The target is a nuclear transport factor 2 family protein from Longimonas sp., possibly a single domain of it.

Target sequence: MHTLTQFAATLCSMALLLSFALTTPVKGQPIPEGVSAADAATPEAAQVLTAVDALFDAMRNRDGDAARAVLHPDARMTVVRADADTALPDVQTTDGFVDALESGDTPWNEPYFDPEVRIDGDLAHVWMFFQFYEGDTFSHCGSNSIQLLHDSNVWRITFIAYTHRTTDCRRE

The starting design is a 68-residue minibinder: MRLDTPEELAAVYREVAEKLERDGDPDADRRLEDLAIYIAAVAQSENPGHIALAKRGIENLYREVMDR

Folding the sequences together gives this model.
Amino acid sequence: MHTLTQFAATLCSMALLLSFALTTPVKGQPIPEGVSAADAATPEAAQVLTAVDALFDAMRNRDGDAARAVLHPDARMTVVRADADTALPDVQTTDGFVDALESGDTPWNEPYFDPEVRIDGDLAHVWMFFQFYEGDTFSHCGSNSIQLLHDSNVWRITFIAYTHRTTDCRRE
Amino acid sequence: MRLDTPEELAAVYREVAEKLERDGDPDADRRLEDLAIYIAAVAQSENPGHIALAKRGIENLYREVMDR
Repeated sequence: MHTLTQFAATLCSMALLLSFALTTPVKGQPIPEGVSAADAATPEAAQVLTAVDALFDAMRNRDGDAARAVLHPDARMTVVRADADTALPDVQTTDGFVDALESGDTPWNEPYFDPEVRIDGDLAHVWMFFQFYEGDTFSHCGSNSIQLLHDSNVWRITFIAYTHRTTDCRRE
Repeated sequence: MRLDTPEELAAVYREVAEKLERDGDPDADRRLEDLAIYIAAVAQSENPGHIALAKRGIENLYREVMDR
């Protein structure tokens, strides 16, 4: 009797947990006051990273509609090249990014590491190291500086600046 | 602590929930909600940095509850 109850409880707990986590809306809950420590593991930092993941999943799937769901319509994205003797930075808009995203089928895979999340009310910033692959082919690495705003119970990306290099990419 | 399978994640949730109930913890609902956020990230994210952060969140919360 107890053994069957424990099996049922375990399965129920996992199903309830997944159902709760998947179906619970992200409400406008109070965000911790002050600045989160860069390496602090908090539930708020994990929720901000869920929004970042949504963009990178859209890139993996080449899914423009999914990208628009997490990009602010007026978002801007720019690259800072490591050999930056060159020209003014290019600035992409949300529409420009989505057009590029939809223009091919090869997955854009951007694993990231060591995220540092800072949150102050409805403002968040994420700094992380990333590697970028076209399918399984390594392309480049760098750091992302990602700005997000919390509006209408949703974190949306408003700005991304990133560096672009092929050295010091943690591939050795 | 291994947090690689649904069964391992479910076991952690159950252990924490049972300890919080035994303790009569006034913050039990909030702690379990926080734990659910981390577990969802470990189960669903494809990003190593997010998974690592969430696993650290689980470990910290587990220690806070179980080491009392």

The site combines a helical stretch of the target, from P43 to R60, with loop residues around A41 and from E110 to P115. All structures here are predicted, and every binding outcome is computed from them rather than measured. Each trial makes one mutation in the baseline, the best binder so far.

Problem: With P48→I, at the start of its third helix, is the binder predicted to hold the target more firmly?

Solution: No, far less firmly. The proline lies against target P111 and F113. Isoleucine keeps only F113, the binder shifts, and its H50 loses target Y112. The compact ring probably fits this loop in a way a branched chain cannot.

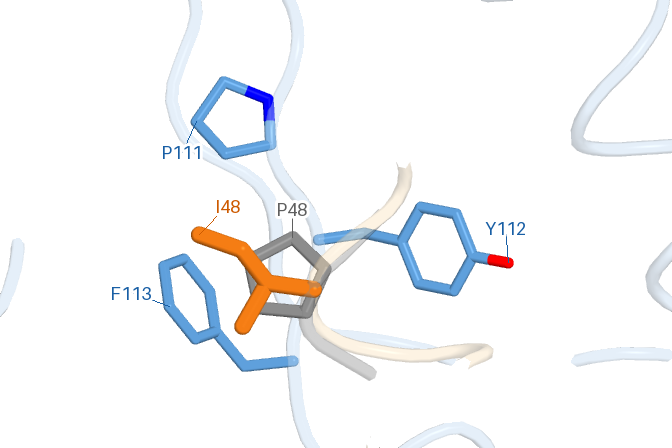
P48→I beside target P111, Y112 and F113, with the old side chain gray, the new one orange and target residues blue. Here and below, any dashes link polar atoms that lie close in one sampled model; the text follows the consensus of the predictions, so the two can differ.

Problem: True or false: I37→W, in the binder's second helix, is predicted to favor binding.

Solution: False; it is predicted to disfavor binding strongly. Isoleucine rests on target P43 and Q47, whereas the tryptophan variant cannot be placed reliably. The indole may be too bulky to sit against the target helix.

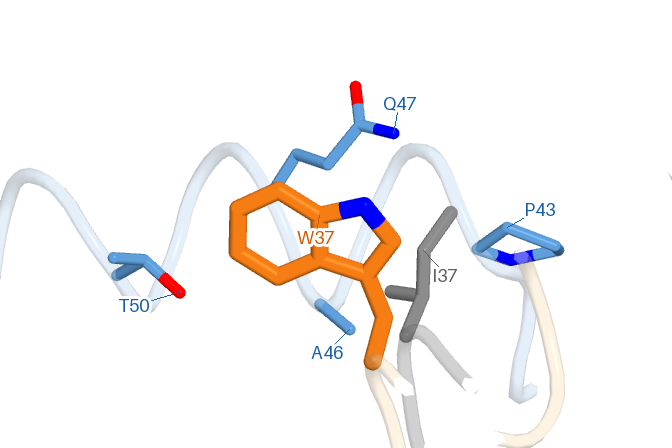
I37→W near target P43, A46, Q47 and T50.

Problem: Does E46→K, in the loop between the binder's second and third helices, reduce predicted affinity?

Solution: No, it raises it. Both side chains lie against target R60, and lysine brings a like charge close to it, so the contacts do not readily explain the gain. Removing a negative charge near target D53 and D57 may help. As the binder shifts, its L53 gains target A45 and its Y38 stops resting on target A41. K46 joins the baseline.

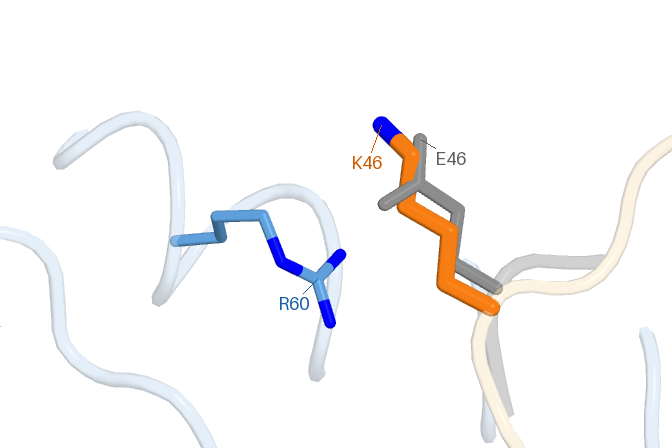
E46→K beside target R60.

Problem: Is the binder expected to bind worse than the baseline after L53→S, in its third helix?

Solution: Yes, much worse. Leucine fills a nonpolar patch formed by target A41, A45, A46 and L49. Small, polar serine only grazes A41 and L49, presumably leaving the patch underfilled.

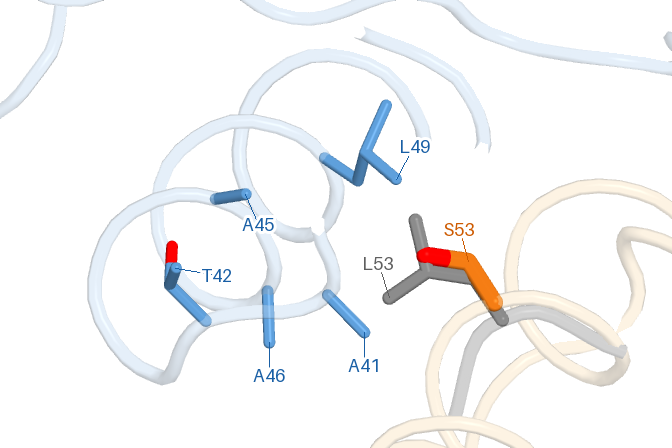
L53→S among target A41, T42, A45, A46 and L49.

Problem: Would L53→R give the binder a firmer predicted hold?

Solution: No, a far weaker one. In a shifted pose, arginine hydrogen-bonds to the backbone of target A38, A40 and P115 and touches D39, A41 and V117. Binder R56 also gains a salt bridge to target D39. These additions apparently cannot replace leucine's nonpolar fit against target A45, A46 and L49.

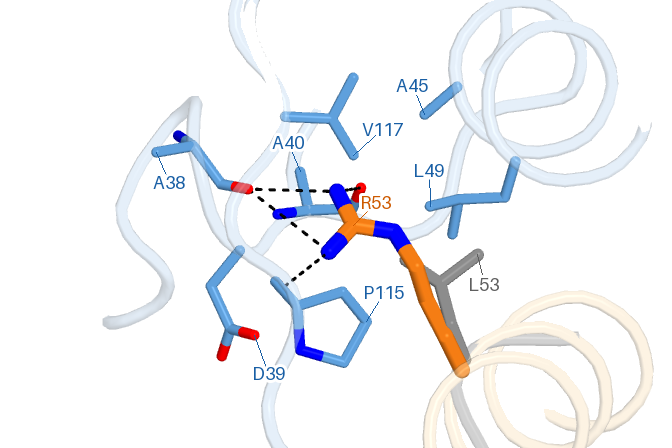
L53→R near target A38, D39, A40, A45, L49, P115 and V117, with the old binder laid onto the new pose.

Problem: True or false: Y38→L, in the binder's second helix, favors binding in the prediction.

Solution: False; it disfavors predicted binding. Tyrosine hydrogen-bonds to the backbone of target A41 and covers T42, P43 and A46. Leucine keeps only P43, and the binder shifts. It likely misses both the ring's breadth and its hydroxyl.

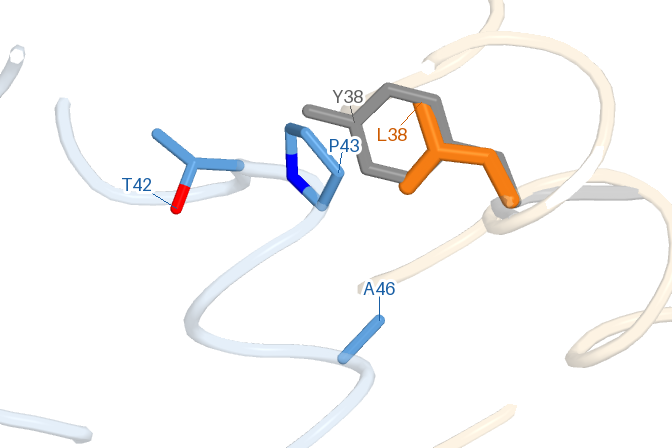
Y38→L near target T42, P43 and A46, with the old binder laid onto the new pose.

Problem: Does G57→R, in the binder's third helix, lower the computed affinity?

Solution: Yes, it lowers it sharply. Glycine just brushes target A41, and with arginine no dependable complex emerges. There may be too little room for a long side chain.

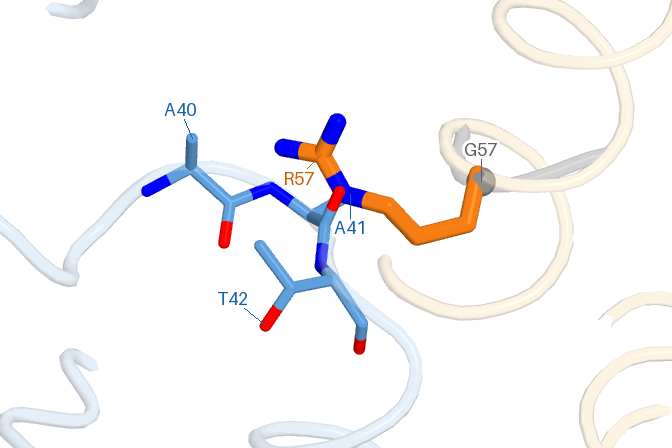
G57→R near target A40, A41 and T42, with the variant laid onto the earlier design's pose.

Problem: Is the binder predicted to bind worse after Y38→I?

Solution: Yes, far worse. Isoleucine touches target T42 and P43 but loses A46 and the hydrogen bond to A41. In the shifted pose, binder I37 leaves target Q47, binder L53 leaves target A45, and binder H50 loses its bond to the target A46 backbone. Tyrosine seems to help seat its neighbors.

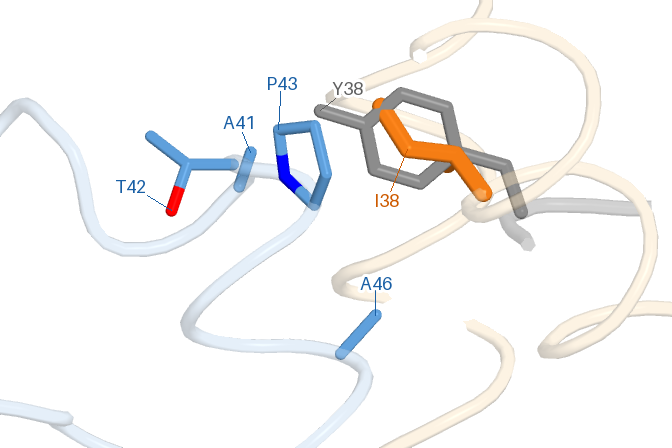
Y38→I near target A41, T42, P43 and A46.

Problem: With Y38→N, would the modelled binder grip more firmly?

Solution: No, much less firmly, and its placement becomes uncertain. Asparagine can form hydrogen bonds, but it probably lacks the reach to bond with target A41 and the surface to cover T42, P43 and A46.

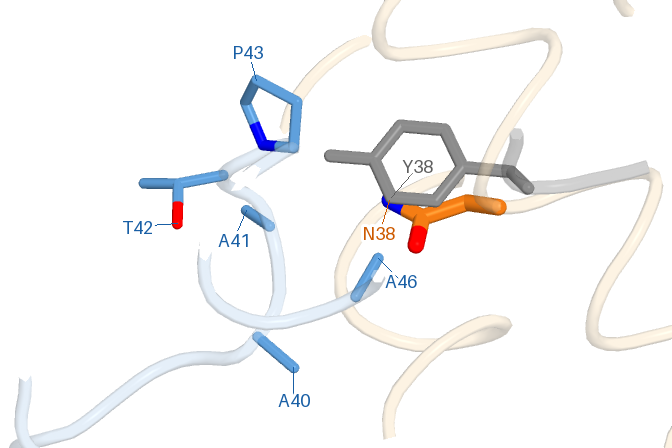
Y38→N near target A40, A41, T42, P43 and A46.

Problem: True or false: relative to the baseline, L53→I is expected to favor binding.

Solution: False; it is expected to disfavor binding heavily. The binder moves, and isoleucine meets target A40, L49 and P115, giving up A41, A45 and A46. Since the two side chains are isomers, shape appears to matter here as well as nonpolar character.

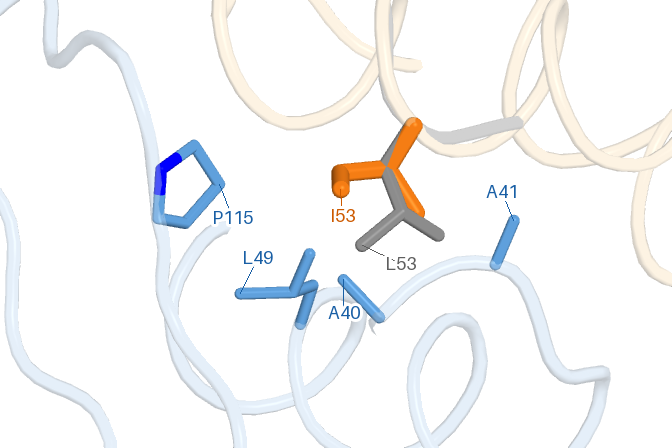
L53→I near target A40, A41, L49 and P115, with the old binder laid onto the new pose.

Problem: Does N47→Q, in the binder's loop before the third helix, reduce predicted affinity?

Solution: No, it raises it. Asparagine hydrogen-bonds to target D53 and lies against D53 and Y112. Glutamine still touches both, adds P111, and trades that bond for bonds to the backbone of target E110 and Y112. Its extra methylene plausibly brings the amide within reach of this loop. Although binder L53 loses target A45, Q47 joins K46 in the baseline.

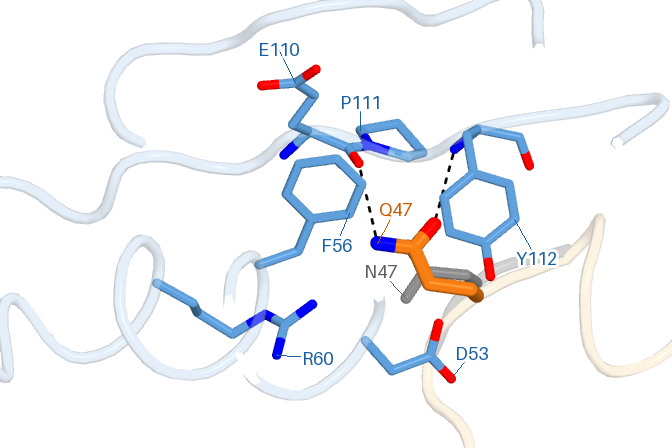
N47→Q among target D53, F56, R60, E110, P111 and Y112.

Problem: Is computed binding worse after R56→V, in the binder's third helix?

Solution: Yes, considerably worse. Arginine hydrogen-bonds to the backbone of target D39, while the valine variant has no trustworthy placement. Valine is short, uncharged and less comfortable in a helix, and any of these could contribute.

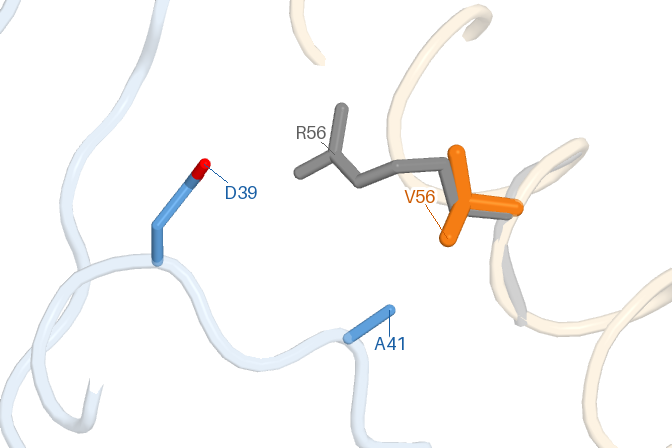
R56→V near target D39 and A41.

Problem: Would P48→Q tighten the binder's predicted hold?

Solution: No, it loosens it greatly. Glutamine gives up target P111 and F113 and only skims Y112, which binder H50 again loses. A flexible polar chain seems a poor match for these rings.

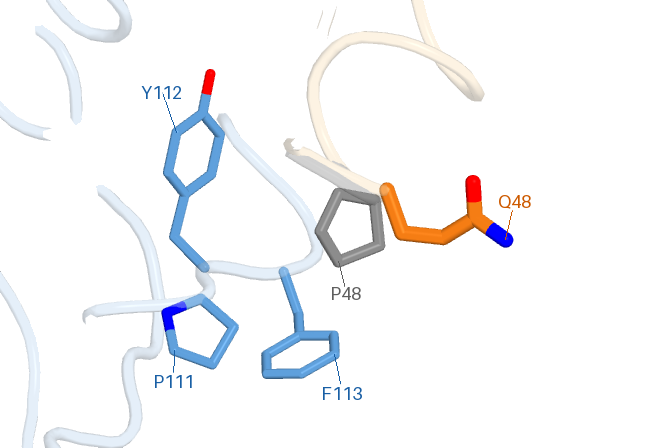
P48→Q beside target P111, Y112 and F113.

Problem: True or false: R56→K is predicted to favor binding over the baseline.

Solution: False; predicted binding is about the same, and the baseline keeps arginine. Lysine loses the bond to target D39 and leans on A41 instead. That bond therefore looks dispensable, and the valine result more likely reflects lost length, charge or helix stability.

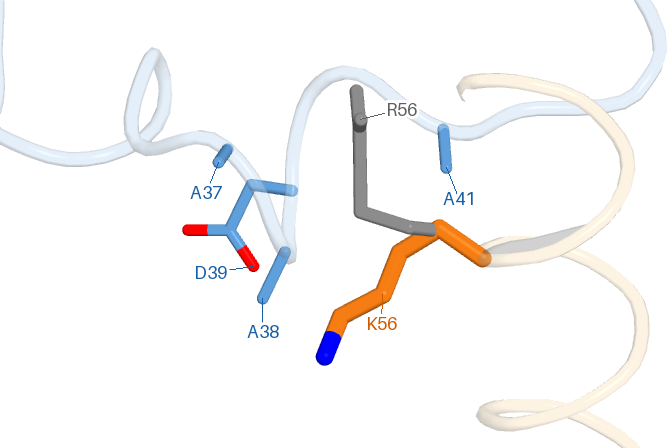
R56→K near target A37, A38, D39 and A41.

Problem: Does P48→V reduce the binder's expected affinity?

Solution: Yes, it reduces it. Valine keeps target F113 but loses P111. Binder H50 stays against target Y112, which may be why the drop is milder than with isoleucine or glutamine.

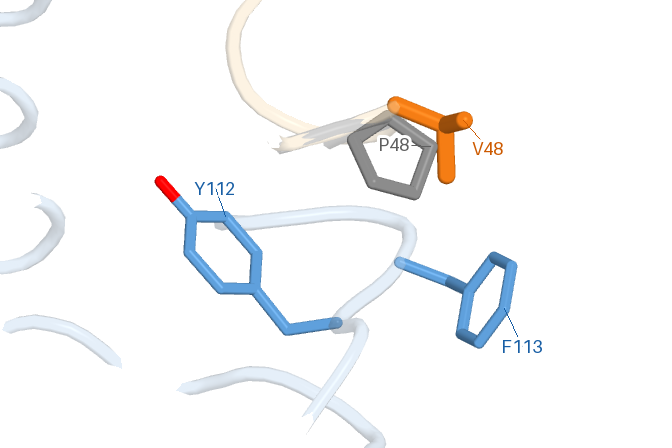
P48→V beside target Y112 and F113, with the old binder laid onto the new pose.

Problem: After P48→W, is the binder predicted to bind worse than the baseline?

Solution: Yes, far worse. Despite its size, tryptophan makes only glancing contact with target Y112 and F113. It loses P111, and binder H50 loses Y112. Proline's advantage probably lies in its close fit and its ability to stiffen the start of a helix.

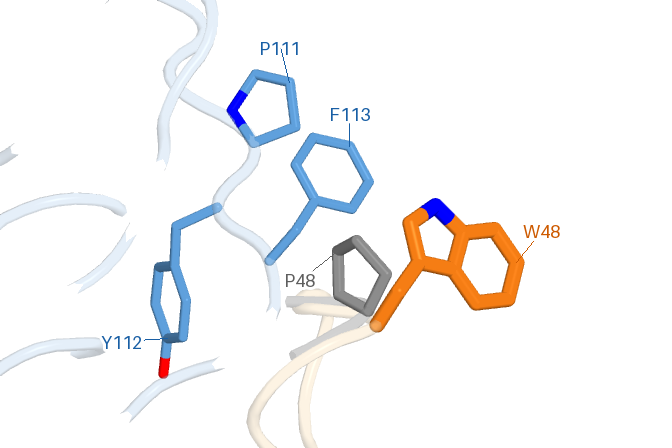
P48→W beside target P111, Y112 and F113.

Problem: With G57→M, is the binder expected to hold on more firmly?

Solution: No, far less firmly. Methionine reaches target A40 and A41, which glycine scarcely approaches. However, binder I37 loses target P43 and Q47, and binder H50 loses its bond to the target A46 backbone. The added bulk likely wedges the partners apart, which would fit the arginine result too.

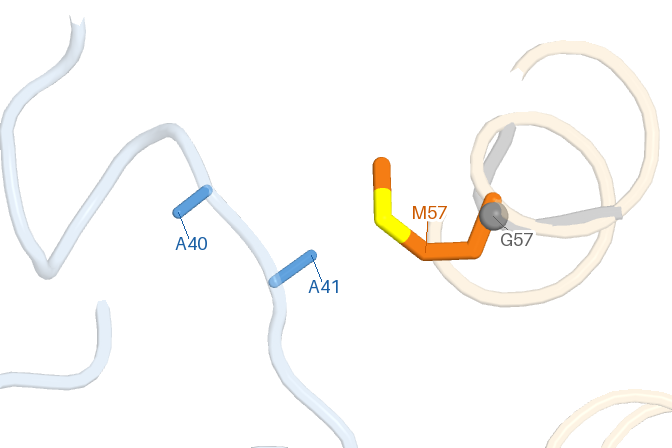
G57→M near target A40 and A41, with the old binder laid onto the new pose.

The best design overall carries E46→K and N47→Q. It is predicted to bind far better than the starting design, and its interface is modelled with confidence.

Final sequence: MRLDTPEELAAVYREVAEKLERDGDPDADRRLEDLAIYIAAVAQSKQPGHIALAKRGIENLYREVMDR

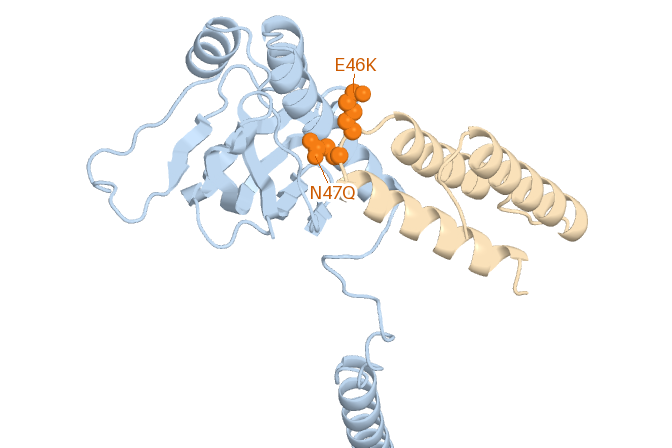
The final complex, with the target pale blue, the binder pale orange and the side chains from E46→K and N47→Q as orange spheres.

The predictions favor a binder that fits closely against the target helix and its neighboring loops. On the helix side, that means isoleucine at binder position 37 against target P43 and Q47, tyrosine at 38 covering P43 and A46 while bonding to the A41 backbone, and leucine at 53 on A41, A46 and L49. At the target's E110 to F113 loop, they favor glutamine at binder position 47 for backbone hydrogen bonds and proline at 48 against P111 and F113.

Lysine is preferred to glutamate at binder position 46, and either arginine or lysine serves at 56. Binder S45 and H50 hydrogen-bond to target D53, G49 bonds to the Y112 backbone, and D34 rests on P43, though no trial tests these positions.

The predictions argue against added bulk at binder positions 37 and 57, smaller side chains at 38, polar or β-branched ones at 53, valine at 56, and replacing P48. A new contact is of little use when it costs the close fit elsewhere.